Scientist: An arginine stands in a loop of our target, just beyond a helix bearing an aspartate. The protein is small ribosomal subunit protein uS11, from candidate phyla bacteria, and the binder is a nanobody.

The target sequence is: MAATKKAKKADKTKTKAKKRTVTTGVATIQSTFNNTIISITDPEGNVLGQGSPARVGYKGARRSTAFAATKAAIEVAERVIKKYGLKEVKVFVKGPGSGRNAAVKGLDSAGLRITMLADRTPIPHNGCRPRKAPRK

The starting nanobody is: QVQLQESGGGLVQSGGSLRLSCAASRNILSFRIMGWYRQAPGNQRELVASIAKAGVTNYVDSVKGRFTISRDIAENTVYLQMNSLNPEDTAVYYCKGELSRGLLIYDYWGKGTQVTVSS

Here is the predicted structure of the unmutated complex.
């Protein structure tokens, strides 16, 4: 057996007239102290699915745990894989919560290939007066 | 060193069944995803079925309802149960495992096992 390292070709699906097929998407993980929300879209921003700890049965403070974030990520990944044939995602993470790395690992363990990982968490400027949280 | 060894291929009549096995030299949960691919002469290698670390399965439409991917973690083995075989299933079947390190994906392939379905 030989290991191969390959660049992923992001192209076509074989099946197609009836089902919408989306093989490449964008995952946005919004992590707060209270919750972790995973949104998966196509490249143009249309939502394919959204996952959360509440959707997989977590309540209250347990929704902020890493384990809940992992379960939420697996659940939404499975839905979009089955429904759209999603194969790979670019991942953007936002916010300070402990669930963001766990959600990323959940997406990977569900079978989505992660082609990019970027942190969009705002960083306050040192030496300048603090600003309010960004509008968006 | 990662090794994947397929077995269970052979000649079978149309309508018959085969079970392919892929024995891995390491814990199969170390792979982010494992799967079966096939290649008929003159065609590109195509995905048949996959099973992710978390247990999520996926199948190409032409085999849904006829093929089942499964695994035995204690034996480090992934299976493909193939029922209701037809001549169009004739191909070399390959086991694949994917390891991720950061954003890099490393593919490991078995040598393949021939499946021939006679009419």

How do they meet?

Colleague: Numbering each chain sequentially, the binder's CDR1 lies against target Asp108 and Arg113. CDR2 covers helical residues, including Ile74, Glu78 and Ser109, while CDR3 reaches the stretch from Arg113 to Met116. All structures and outcomes here come from comparing computed models of the interface, and none is measured.

Scientist: Take Arg32→His/Lys53→Asp. In CDR1, Arg32 forms a salt bridge with target Asp108 and hydrogen bonds to the Gly111 and Leu112 backbone. In CDR2, Lys53 rests on target Ser109, bonded backbone to backbone.

Colleague: The mutant is predicted to bind far worse, with no reliable placement. Histidine probably lacks arginine's reach, and Asp53 brings negative charge near target Asp108. Either could be responsible.

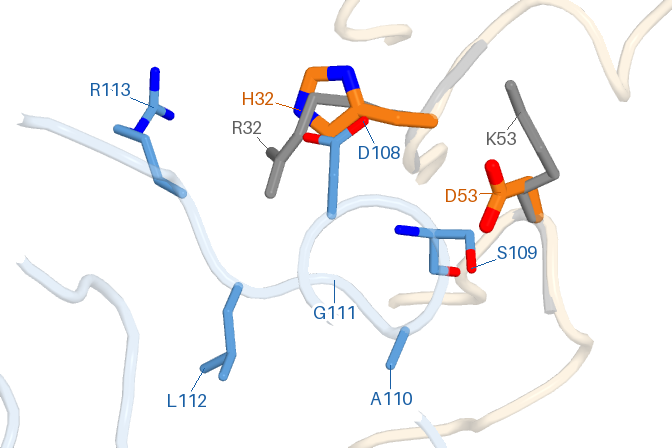
Arg32→His/Lys53→Asp is overlaid on the earlier pose near target Asp108 and Ser109, with old side chains gray, new ones orange and target residues blue. Only one of the repeated predictions is pictured each time, with dashes for its possible hydrogen bonds; a bond that most other predictions lack is treated as absent in the text.

Scientist: What about Arg32→Phe/Val56→Ile? Val56, in CDR2, touches target Glu78 and Ala110.

Colleague: Predicted binding is much worse, and the complex is uncertain. Phenylalanine cannot make arginine's polar bonds, though Ile56 may contribute.

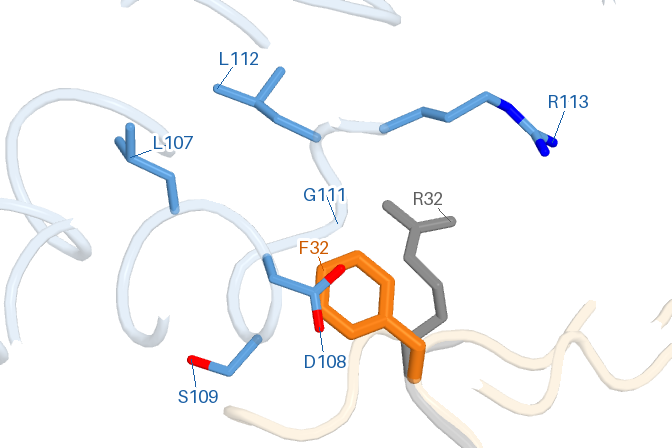
Arg32→Phe is overlaid on the earlier pose beside target Asp108 and Arg113.

Scientist: In CDR3, Ile105 leans on target Arg113. What does Ile105→Thr do?

Colleague: It is predicted to bind better and becomes the working design. Threonine keeps that contact, while the pose shifts and binder Arg32 packs less against target Asp108. A smaller, polar neighbour may suit the charged Arg113, but the contacts don't settle it.

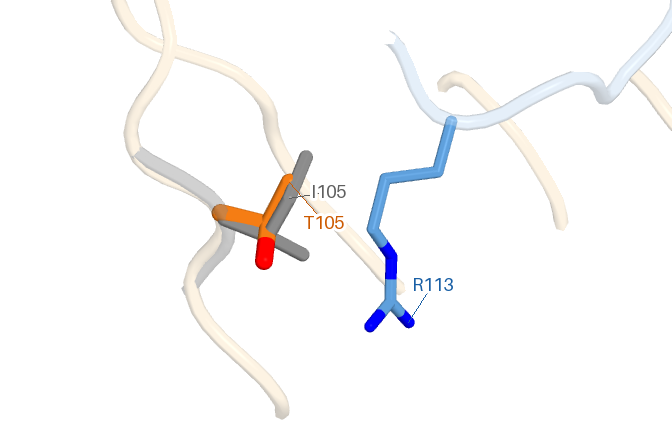
Ile105→Thr is shown beside target Arg113.

Scientist: And Lys53→Ser, at the contact with target Ser109?

Colleague: Predicted binding is about the same, so Lys53 stays. Serine preserves the backbone bond and trades packing for another hydrogen bond to the Ser109 backbone, which may even things out.

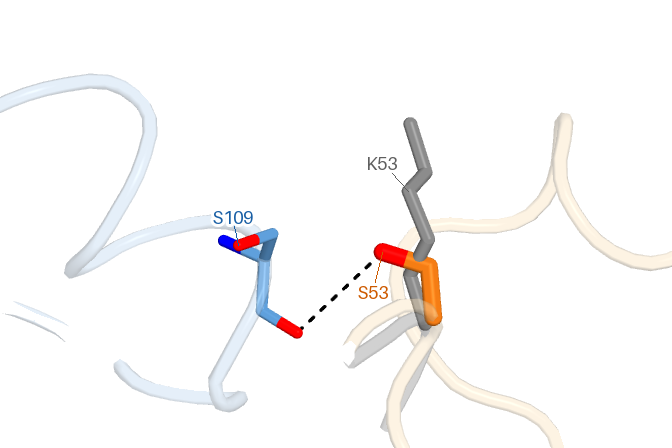
Lys53→Ser is shown beside target Ser109.

Scientist: Consider Ile33→Arg/Val56→Leu. Ile33, in CDR1, only grazes target Gly111, and Val56 sits on Glu78 and Ala110.

Colleague: This mutant is predicted to bind far worse. Arg33 bonds to the target Gly111 backbone, and Leu56 reaches Glu78, Ile81 and Lys82. Binder Ser100 gains a bond to target Asp108, but Arg32 loses its salt bridge and its bond to Leu112. Perhaps a second arginine unsettles the first.

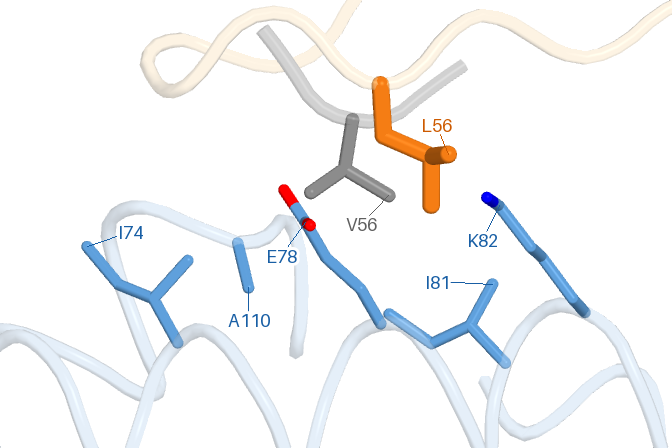
Val56→Leu is shown near target Glu78, Ile81 and Lys82.

Scientist: How about Ile33→Arg/Asn58→Gln? Asn58, in CDR2, rests on target Ile81.

Colleague: It is predicted to bind worse. Gln58 keeps that contact, Arg33 merely brushes target Gly111, and Arg32 regains packing on Asp108. The contacts offer little explanation, though both mutants with Arg33 fall behind.

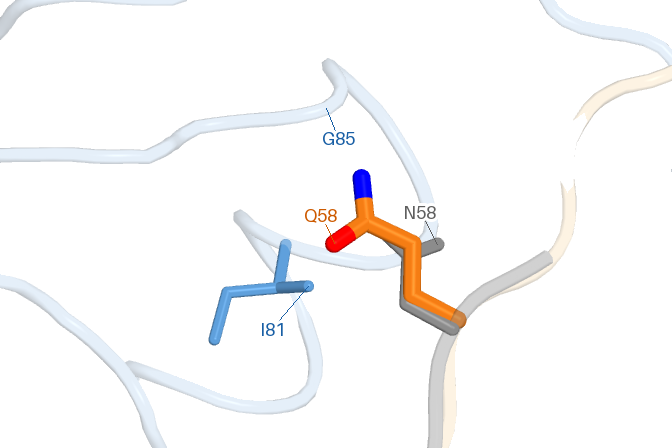
Asn58→Gln is shown near target Ile81 and Gly85.

Scientist: What happens with Arg32→Tyr/Ile33→Val? Arg32 holds target Asp108 and the loop backbone, while Ile33 is peripheral.

Colleague: The prediction is far worse binding, without a dependable pose. Tyrosine can hydrogen bond but cannot replace the positive charge, which seems a likelier cause than trimming Ile33.

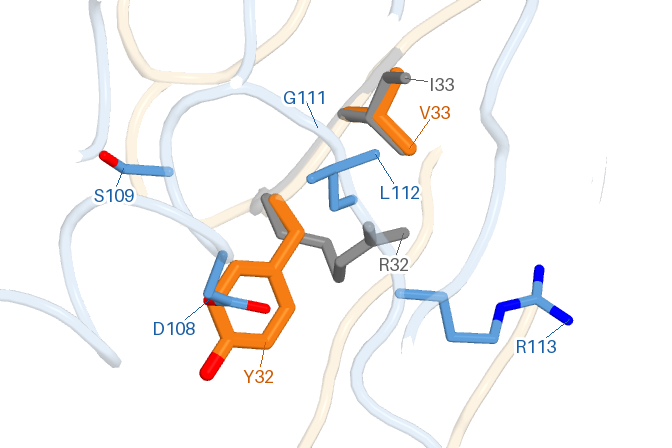
Arg32→Tyr/Ile33→Val is overlaid on the earlier pose near target Asp108, Gly111 and Arg113.

Scientist: Take Val56→Leu/Asn58→Gln, replacing the residues on target Glu78, Ala110 and Ile81.

Colleague: The pair is predicted to bind better, and both swaps join Thr105 in the working design. Leu56 spreads over target Glu78, Ile81 and Lys82, while Gln58 scarcely meets Ile81. Binder Ser100 bonds to target Asp108, and Arg32 packs on Asp108 and Leu112 but loses its bond to the latter. Leucine's reach plausibly helps, though neither swap is isolated. The comparison also points to Arg33 as the earlier liability.

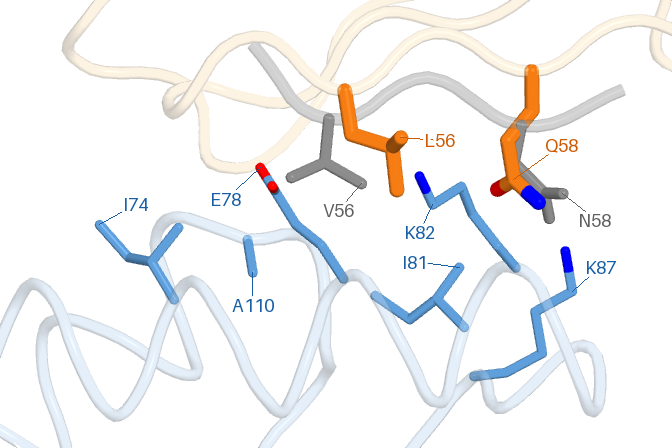
Val56→Leu/Asn58→Gln is shown near target Glu78, Ile81 and Lys82.

Scientist: What of Ala54→Thr/Leu56→Met? Ala54, in CDR2, nestles against target Ile74 and Ser109, with a backbone bond to the serine. Leu56 spans Glu78, Ile81 and Lys82.

Colleague: Modelled binding is much worse. Thr54 adds contact with target Ala110 and a hydrogen bond to Glu78, yet the pose moves and Met56 misses Lys82. The larger residue at 54 may displace the loop.

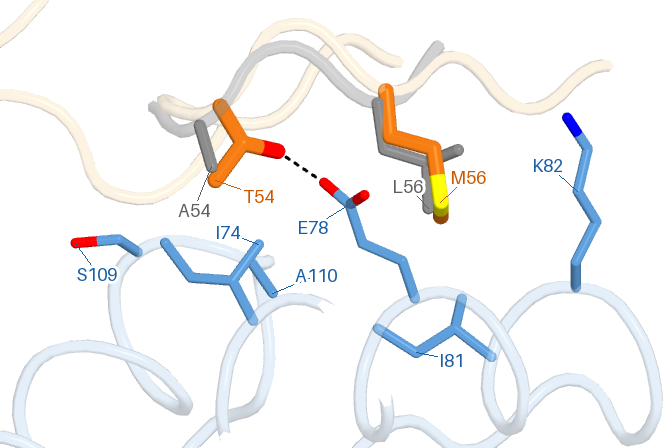
Ala54→Thr/Leu56→Met is shown near target Ile74, Glu78 and Ser109.

Scientist: Leu103, in CDR3, lies on target Ile114 and Met116. How does Leu103→Glu fare?

Colleague: It is predicted to bind far worse. Glutamate keeps Met116 and bonds to the target Leu117 backbone, but loses Ile114. One hydrogen bond probably cannot repay putting a charge on a hydrophobic patch.

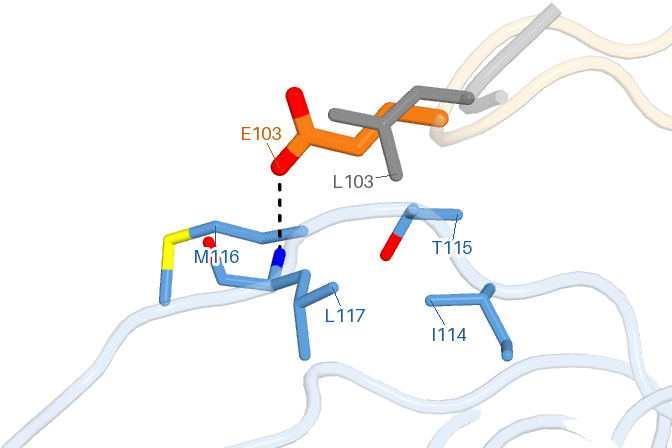
Leu103→Glu is shown near target Ile114, Met116 and Leu117.

Scientist: And Gln58→Tyr/Thr105→Asp? Gln58 skims target Ile81, and Thr105 touches Arg113.

Colleague: Expected binding is far worse, with no trustworthy pose. Aspartate might seem a natural partner for Arg113, but binder Glu98 already pairs with that arginine in the starting model. Excess negative charge or tyrosine's bulk could be the trouble.

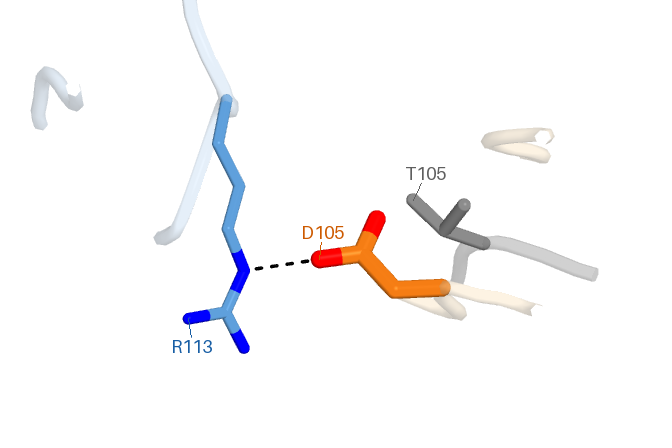
Thr105→Asp is shown beside target Arg113.

Scientist: Consider Ala52→Leu/Leu56→Ile. Ala52, in CDR2, meets target Ala110, and Leu56 covers the helix around Ile81.

Colleague: That mutant is predicted to bind much worse, and its placement is unresolved. Leucine may not fit where two alanines meet, or isoleucine may branch too near the backbone.

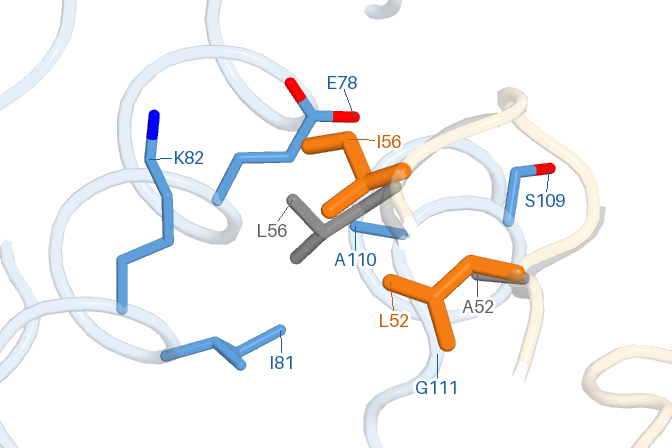
Ala52→Leu/Leu56→Ile is overlaid on the earlier pose near target Ile81 and Ala110.

Scientist: In the working design, Lys53 now forms a salt bridge with target Asp108 besides holding Ser109. What about Lys53→Tyr?

Colleague: Predicted binding is far worse, and no convincing complex emerges. Tyrosine removes the charge, but serine was tolerated in an earlier design, so the rigid ring may also be a problem.

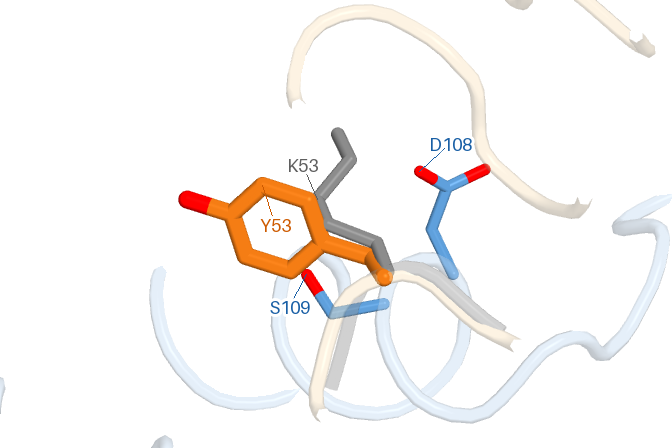
Lys53→Tyr is overlaid on the earlier pose near target Asp108 and Ser109.

Scientist: Take Arg32→Thr/Ala54→Tyr. Arg32 now lies across target Asp108 and Gly111 through Arg113, bonding to the Gly111 backbone. Ala54 adjoins Ile74 and Ser109.

Colleague: It is predicted to bind far worse, with the pose in doubt. Threonine is probably too short to cover that loop, and tyrosine may crowd the helices.

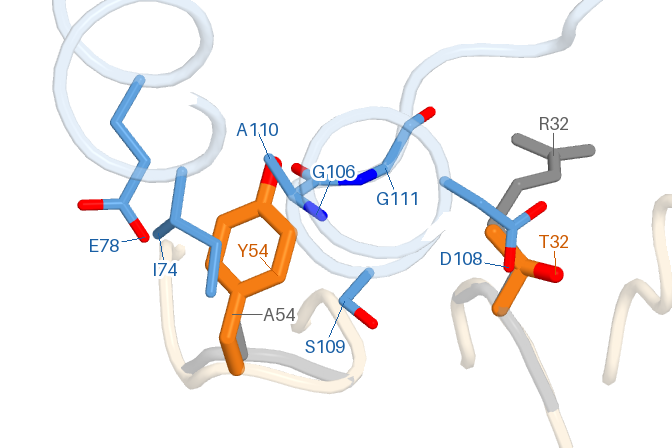
Arg32→Thr/Ala54→Tyr is overlaid on the earlier pose near target Ile74, Asp108 and Ser109.

Scientist: And Ala54→Lys/Leu56→Asn, at the contacts with target Ile74, Ser109 and the helix around Ile81?

Colleague: Computed binding is much worse, again without a settled pose. Lysine may be too long for alanine's space, while asparagine gives up leucine's hydrophobic surface.

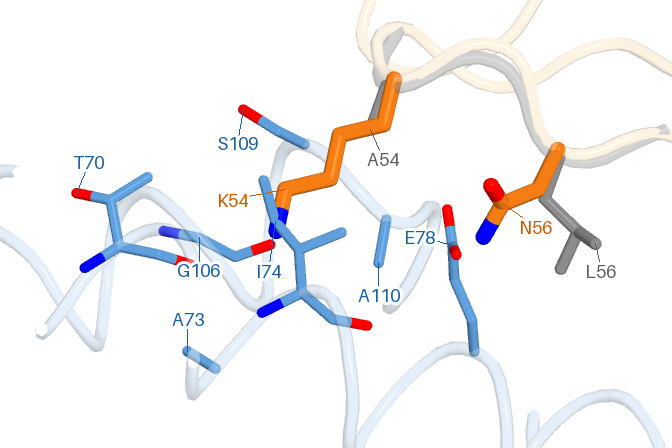
Ala54→Lys/Leu56→Asn is overlaid on the earlier pose near target Ile74, Glu78 and Ser109.

Scientist: What does Lys53→Arg/Leu103→Ile do? Lys53 engages target Asp108 and Ser109, and Leu103 covers Ile114 and Met116.

Colleague: It is predicted to bind better, so the working design takes both swaps. Arg53 keeps the salt bridge and backbone bond, adding a hydrogen bond to target Ser109. Ile103 keeps both hydrophobic partners and adds Thr115. Each extends its contacts without changing character, so either could account for the gain.

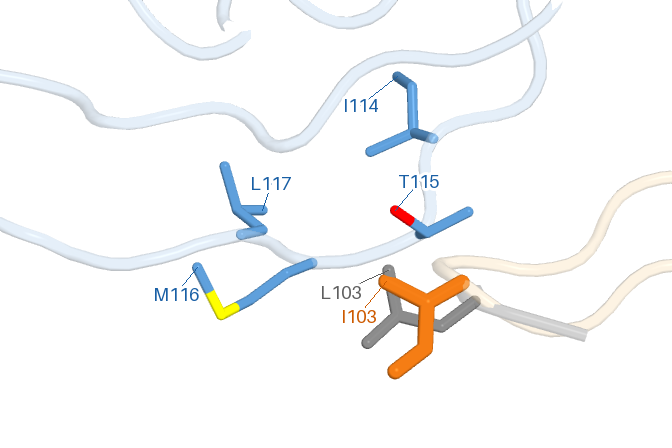
Leu103→Ile is shown near target Ile114, Thr115 and Met116.

Scientist: How about Ser100→Gly/Thr105→Ile in CDR3? Ser100 hydrogen bonds to target Asp108, and Thr105 now only brushes Arg113.

Colleague: The mutant is predicted to bind worse. Gly100 makes no lasting contact, Ile105 packs on target Arg113, and Arg32 exchanges packing on Gly111 for a backbone bond. Losing serine's hydroxyl may matter, as may undoing the earlier threonine swap.

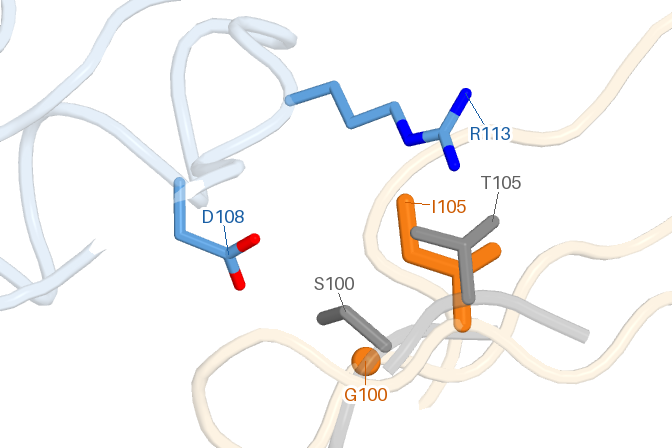
Ser100→Gly/Thr105→Ile is shown near target Asp108 and Arg113.

Scientist: And Arg53→Asn/Ser100→Lys? Both original residues bond to target Asp108, and Arg53 also holds Ser109.

Colleague: Predicted binding is far worse. Asn53 retains packing and the backbone bond at target Ser109 but loses the salt bridge and extra hydrogen bond. Lys100 only grazes Asp108 and Ile114, and binder Ile103 loses Thr115 and Met116. Lysine apparently fails to replace the lost bonds and may disturb CDR3.

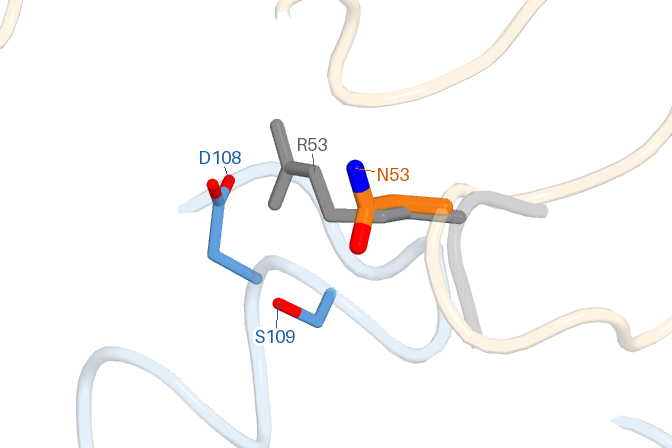
Arg53→Asn is shown near target Asp108 and Ser109.

Scientist: Which design comes out best overall?

Colleague: The one carrying Lys53→Arg/Val56→Leu/Asn58→Gln/Leu103→Ile/Ile105→Thr. It is predicted to bind far better than the start, with a confidently modelled interface.

Its sequence is: QVQLQESGGGLVQSGGSLRLSCAASRNILSFRIMGWYRQAPGNQRELVASIARAGLTQYVDSVKGRFTISRDIAENTVYLQMNSLNPEDTAVYYCKGELSRGILTYDYWGKGTQVTVSS

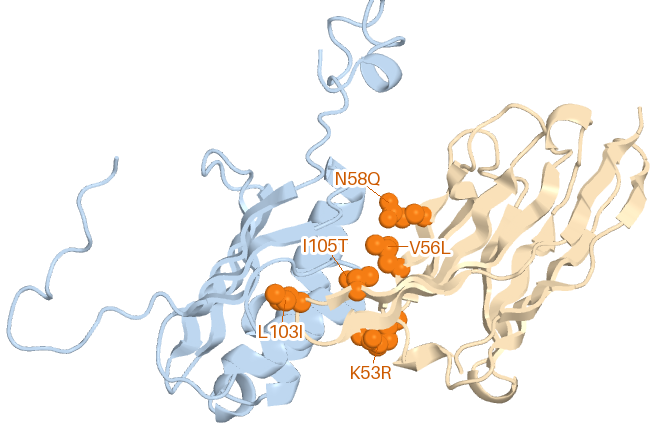
The final complex is shown with the target pale blue, the binder pale orange and the changed side chains as orange spheres.

Scientist: So what does this target want from a binder?

Colleague: The predictions favor surrounding target Asp108 with salt bridges from Arg32 and Arg53 and a hydrogen bond from Ser100. Target Arg113 pairs with binder Glu98, with threonine preferred over isoleucine nearby at 105. Small alanines at 52 and 54 appear to let CDR2 sit close enough for backbone bonds to target Ser109. Hydrophobic side chains suit the flanks, with Leu56 on the helix around target Ile81 and Ile103 across Ile114 to Met116.

The clearest things to avoid are tyrosine at binder position 53 and glutamate at 103. The predictions also discourage replacing Arg32, adding arginine at 33 or enlarging either alanine, although that evidence comes only from paired swaps.